Scientist: The starting design is a 66-residue minibinder against a stress-response A/B barrel domain-containing protein from Bacteroidota.

The target sequence is MIHHIVMFKLSDTENRALKEHNKRELKKRLEALPPKIDVIRSMEVGINVKESPRAFDVVLVSTFDNLDDLETYRVHPAHQEVVSYVGQIREQTASVDYEM

The starting binder is QSSSSSESLREIELRFARNMLGRFEIFAEIVNRALRGDEEAEAALEALKEKYPDIYEEYMELLETI

How does it sit?

Colleague: Its second and fourth helices lie against a helical stretch of the target, from R74 to G87, and reach target R90. The binder's last residue, I66, tucks among target V6, F8, V83, V86 and T93. All structures and binding outcomes here are computed predictions, not assay measurements.

Scientist: Each mutant is made from the best binder so far, the incumbent, and compared with it. Take E to D at position 25, where the glutamate grazes target S84 and Q88. Summarise the predicted effect on binding.

Colleague: Essentially unaltered, so the incumbent stays. D25 hydrogen-bonds to target S84, but binder F24 loses its backbone bond there, perhaps an even trade.

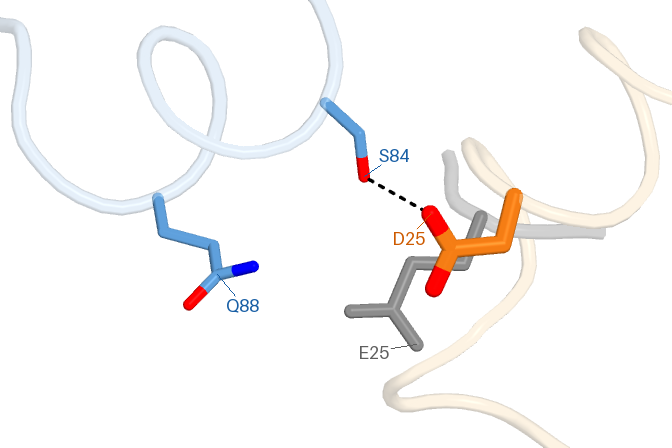
E to D at position 25 near target S84 and Q88, with the old side chain gray, the new one orange and target residues blue. These views use one predicted model apiece and draw its polar contacts as dashes; the text counts only contacts that most of the models share.

Scientist: Try N to T at position 32, L to Y at 35 and L to E at 63. On the target, N32 touches P77 and hydrogen-bonds to Q80, L35 touches V75, and L63 rests against R74 and Q80. Does predicted binding go down?

Colleague: No, it rises sharply, and all three mutations are carried forward. T32 keeps only the P77 contact. Y35 keeps V75 and hydrogen-bonds to R74. E63 adds a salt bridge to R74, a hydrogen bond to Q80 and contact with V83. Giving the target's arginine polar partners plausibly helps, though no mutation can take sole credit.

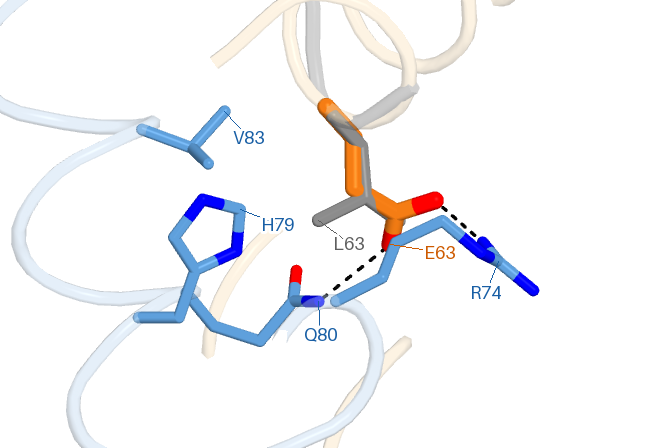
L to E at position 63, with target R74, H79, Q80 and V83.

Scientist: Take A to M at position 28, Y to N at 35 and Y to D at 59. A28 sits against target Q80, Y35 holds R74 and V75, and Y59 hydrogen-bonds to Q80 and leans on V83. Does predicted binding rise?

Colleague: No, it falls steeply, and no reliable bound structure emerges. Losing the aromatic rings or crowding position 28 could be responsible.

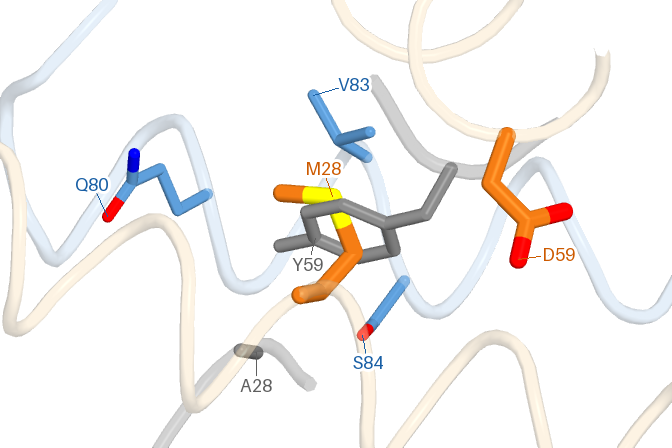
A to M at position 28 and Y to D at 59, with target Q80, V83 and S84.

Scientist: How does Y to G at position 59 alone fare, removing the side chain that meets target Q80 and V83?

Colleague: Far worse in the prediction, with no dependable placement. Glycine probably leaves a cavity and may loosen the helix.

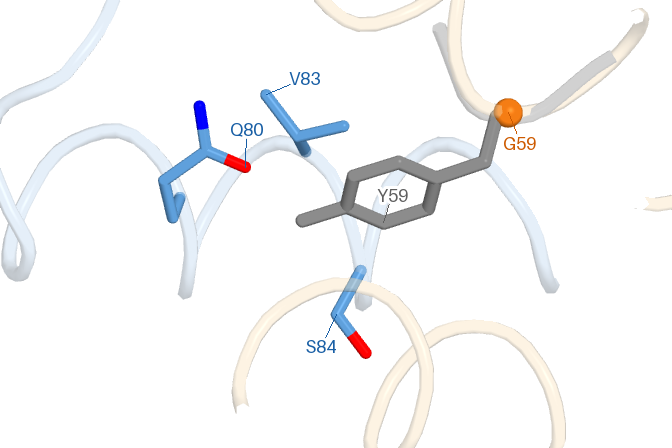
Y to G at position 59, with target Q80, V83 and S84.

Scientist: Combine E to D at position 25 with I to V at 30. E25 now bonds to target S84 through its backbone, and I30 has no lasting target contact. Favourable or unfavourable?

Colleague: Favourable, as modelled, and both join the incumbent. D25 adds side-chain hydrogen bonds to target S84 and Q88, while V30 stays off the interface. Binder F24 replaces R23 in bonding to S84, and binder L62 reaches target T93. Aspartate alone was neutral earlier, so the gain may depend on V30 or the changed background.

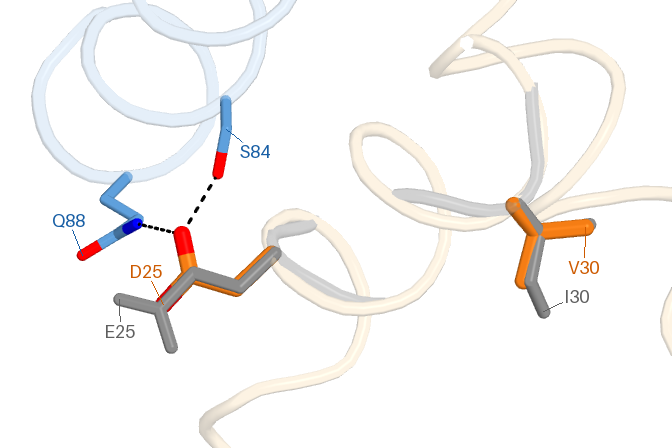
E to D at position 25 and I to V at 30, with target S84 and Q88.

Scientist: Consider G to A at position 22, V to M at 31 and E to S at 63. G22 lies off the interface, V31 brushes target Q80, and E63 engages R74, Q80 and V83. What is the expected consequence?

Colleague: Reduced binding. A22 and M31 add no contacts. S63 hydrogen-bonds to R74 and Q80 but cannot form the salt bridge, a likely cost, though the mutations are not separated.

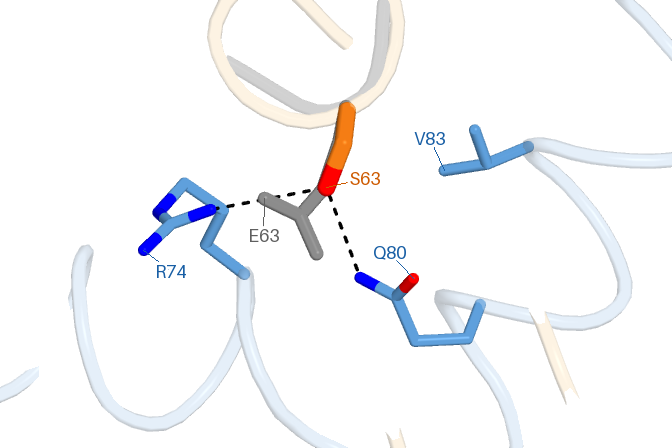
E to S at position 63, with target R74, Q80 and V83.

Scientist: With E to R at position 64, replacing another salt-bridge partner of target R74, does predicted binding drop?

Colleague: No, it stays about level, and E64 is retained. R64 hardly meets R74. This bridge seems dispensable, perhaps because binder E63 already pairs with that charge.

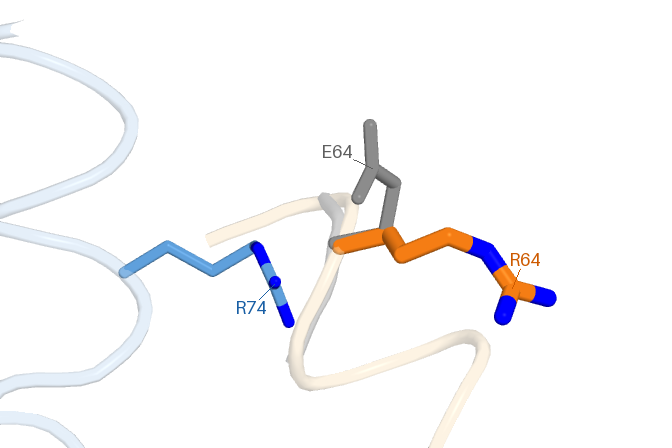
E to R at position 64, with target R74.

Scientist: Try D to L at position 25 and T to F at 65. D25 hydrogen-bonds to target S84 and Q88, and T65 skims the target's strands at H4, V6 and T93 to S95. Is binding expected to rise?

Colleague: No, it drops greatly. L25 loses the hydrogen bonds, and F65 makes only glancing contact despite its bulk. Either could be the cause.

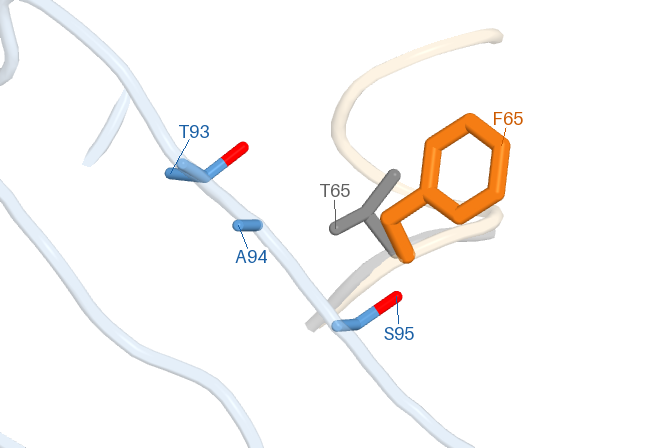
T to F at position 65, with target T93, A94 and S95.

Scientist: Take Y to L at position 35 and E to L at 63, both currently polar partners of target R74. How does that compare with the incumbent?

Colleague: It is predicted to fare much worse. The restored leucines still pack, but their side chains cannot bond to R74 or Q80, and binder L62 loses target V83 and V86. Hydrophobic contact alone seems insufficient here.

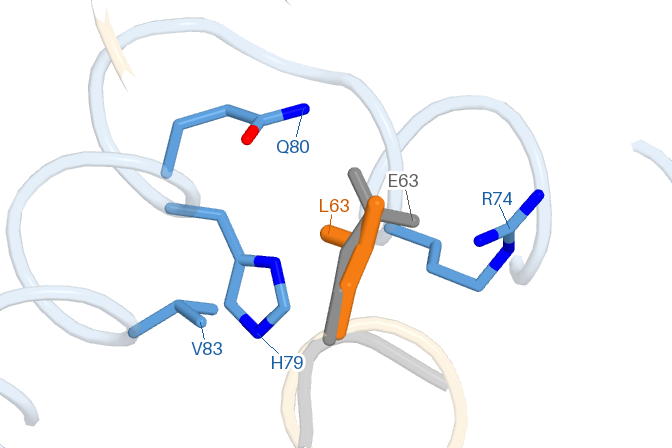
E to L at position 63, with target R74, H79, Q80 and V83.

Scientist: Is Y to F at position 59 favourable? The tyrosine hydrogen-bonds to target Q80 and lies against V83.

Colleague: It is predicted to be unfavourable, though less so than glycine. F59 keeps V83 but loses the Q80 bond, suggesting that ring and hydroxyl both contribute.

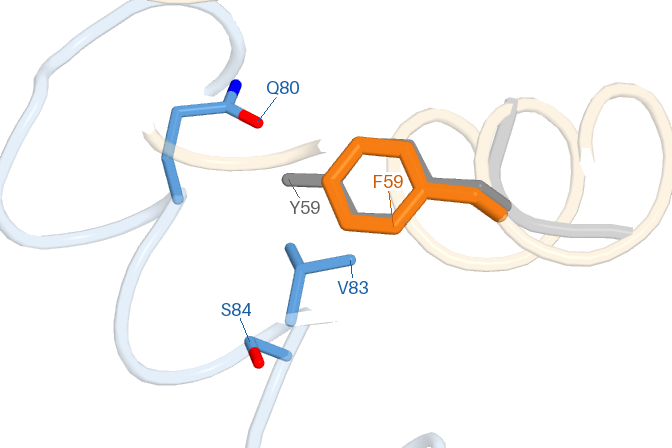
Y to F at position 59, with target Q80, V83 and S84.

Scientist: Take D to S at position 25 and E to A at 64, which bond to target S84 and Q88, and to R74, respectively. Sum up the prediction.

Colleague: Binding is about unchanged, so neither is kept. S25 retains only the backbone bond to S84, and A64 loses the salt bridge. Neither acidic side chain appears essential.

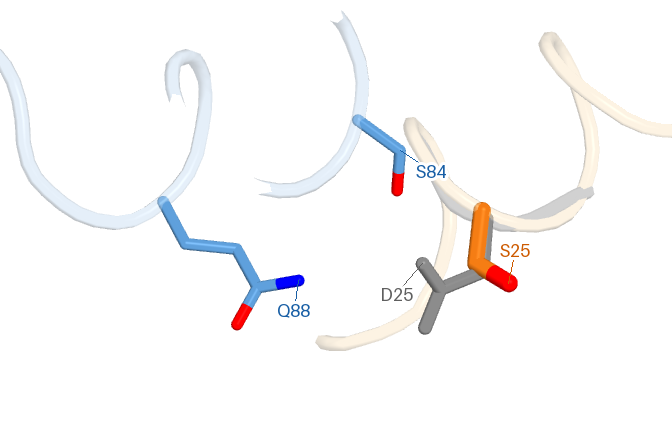
D to S at position 25, with target S84 and Q88.

Scientist: Does modelled binding decline with Y to I at position 35, where tyrosine hydrogen-bonds to target R74 and covers V75?

Colleague: Yes, markedly. I35 keeps V75 but loses the R74 bond. This mutation stands alone, so tyrosine matters, probably for its reach and hydroxyl.

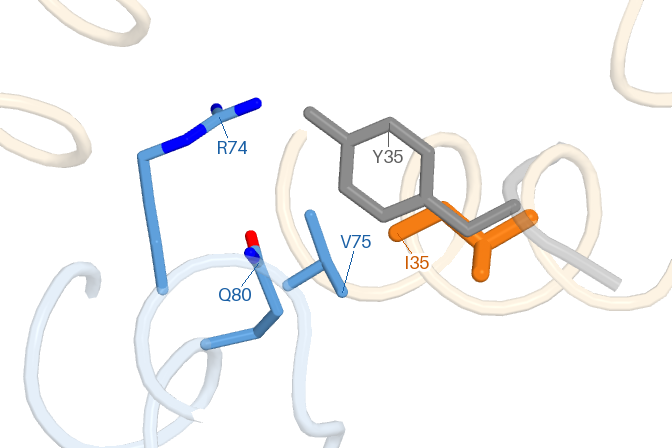
Y to I at position 35, with target R74, V75 and Q80.

Scientist: Try A to S at position 28, Y to K at 35 and I to Y at 66. A28 meets target Q80, and Y35 meets R74 and V75. I66 fills the pocket of V6, F8, V82, V83 and V86, its backbone bonding to H4, Y73 and H79. Does predicted binding improve?

Colleague: No, it falls a long way, leaving the placement uncertain. Lysine may repel R74, and tyrosine may overfill the pocket, but neither idea is tested separately.

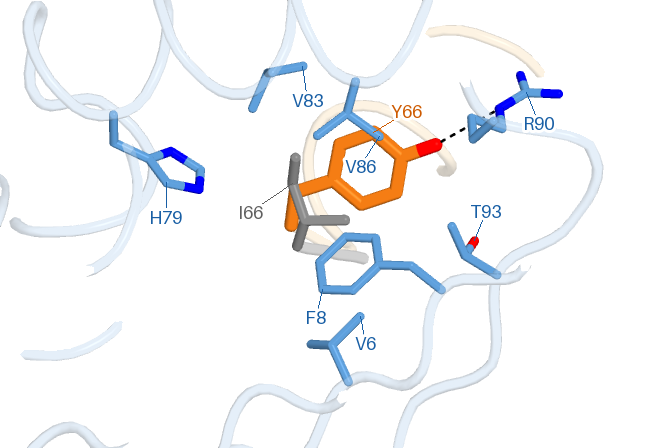
I to Y at position 66, with target V6, F8, H79, V83 and V86.

Scientist: Consider F to Y at position 24, Y to L at 35 and E to R at 64. F24 lies on target S84 and G87, Y35 on V75, and both Y35 and E64 bond to R74. How does this mutant fare?

Colleague: Much worse, by prediction. Y24 keeps the same contacts, while L35 and R64 give up the bonds to R74. R64 alone was neutral and isoleucine at 35 was costly, so losing Y35 is the leading suspect.

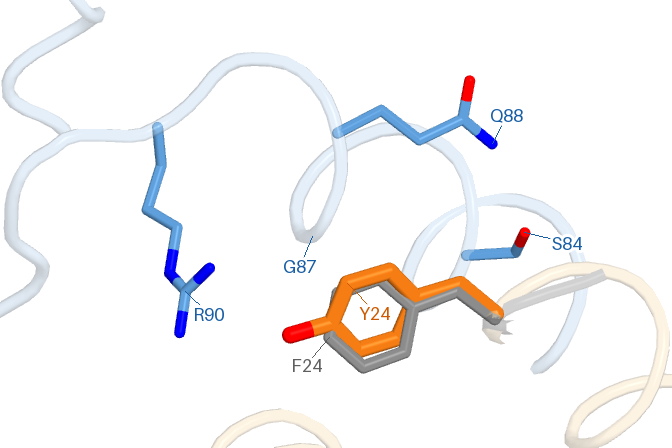
F to Y at position 24, with target S84, G87, Q88 and R90.

Scientist: Take V to D at position 31, Y to F at 35 and T to S at 65. V31 brushes target Q80, Y35 holds R74 and V75, and T65 skims the strands. Favourable or not?

Colleague: Strongly unfavourable in the prediction, with no trustworthy complex. F35 lacks the hydroxyl, and a charge at 31 might disturb the binder's own packing, but the cause is unresolved.

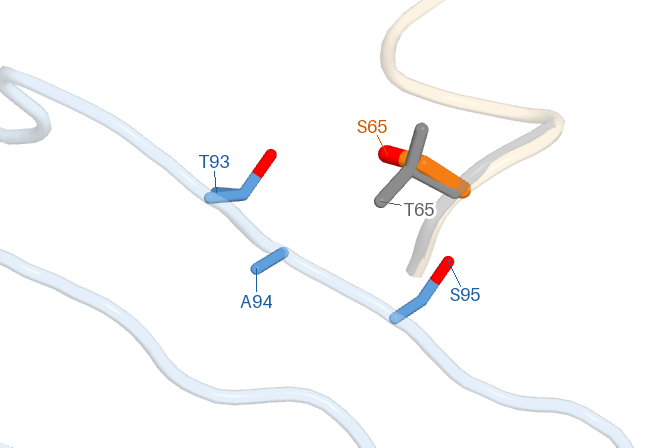
T to S at position 65, with target T93, A94 and S95.

Scientist: What is the computed effect of I to H at position 66, where isoleucine nestles against target F8 and the surrounding valines?

Colleague: Greatly reduced binding, with no convincing bound arrangement. A flat, polar ring probably suits this greasy pocket poorly.

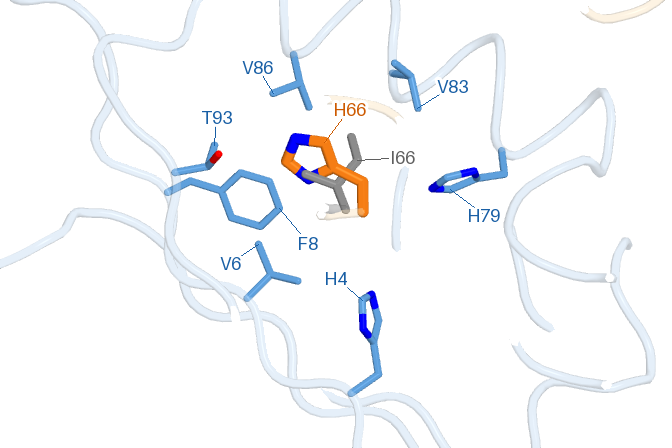
I to H at position 66, with target H4, V6, F8, V83 and V86.

Scientist: Try M to P at position 20, a loop residue with no stable target contact. Does predicted binding go down?

Colleague: No, it goes up, and this becomes the incumbent. P20 makes no steady contact either, and binder F24 loses its backbone bond to target S84, so contacts don't explain the gain. Proline may stiffen the loop.

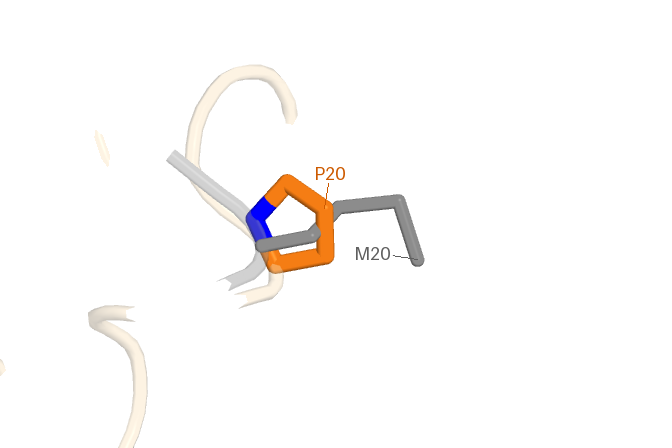
M to P at position 20, with no target residue near enough to draw.

Scientist: Take A to H at position 28 and E to D at 64. A28 rests on target Q80, and E64 pairs with R74. Does predicted binding rise?

Colleague: No, it falls heavily. H28 spreads over target Q80, E81 and S84, and D64 loses the salt bridge. Since other mutants tolerate losing that bridge, crowding at 28 is the likelier cause, despite the extra contact.

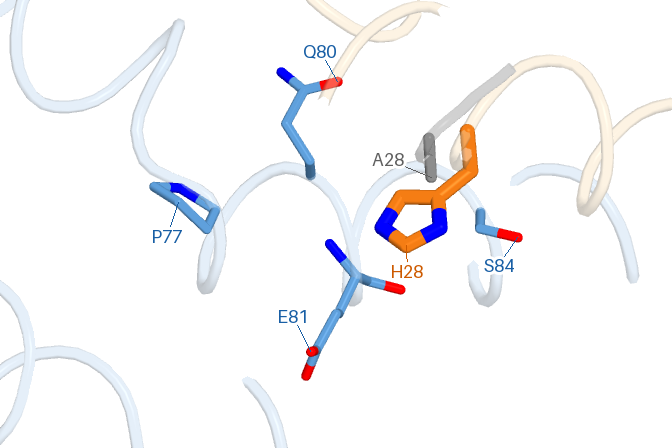
A to H at position 28, with target P77, Q80, E81 and S84.

Scientist: Which design is best overall?

Colleague: The one carrying P20, D25, V30, T32, Y35 and E63. It has a confidently modelled interface and is predicted to bind far better than the start.

Its sequence is QSSSSSESLREIELRFARNPLGRFDIFAEVVTRAYRGDEEAEAALEALKEKYPDIYEEYMELEETI

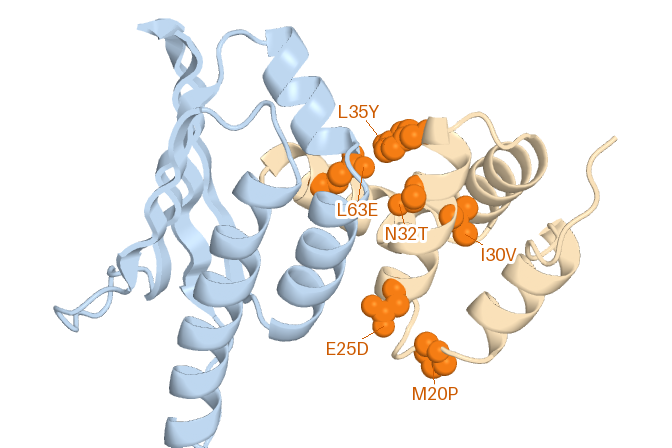
The whole final complex, with the target pale blue, the binder pale orange and side chains that differ from the start as orange spheres.

Scientist: So what does this target want from a binder?

Colleague: The predictions favour isoleucine at 66 in the target's hydrophobic pocket, with binder L62 packing nearby. They favour side chains that both pack and make polar bonds: tyrosine at 35 for target V75 and R74, tyrosine at 59 for V83 and Q80, and probably glutamate at 63 for R74 and Q80. Away from the interface, proline at 20 helps.

Position 64 is tolerant, and aspartate or serine seems acceptable at 25. Avoid histidine at 66 and purely hydrophobic replacements for either tyrosine. On weaker evidence from combined mutations, avoid bulk at 28, tyrosine at 66, leucine at 63, and pairing leucine at 25 with phenylalanine at 65.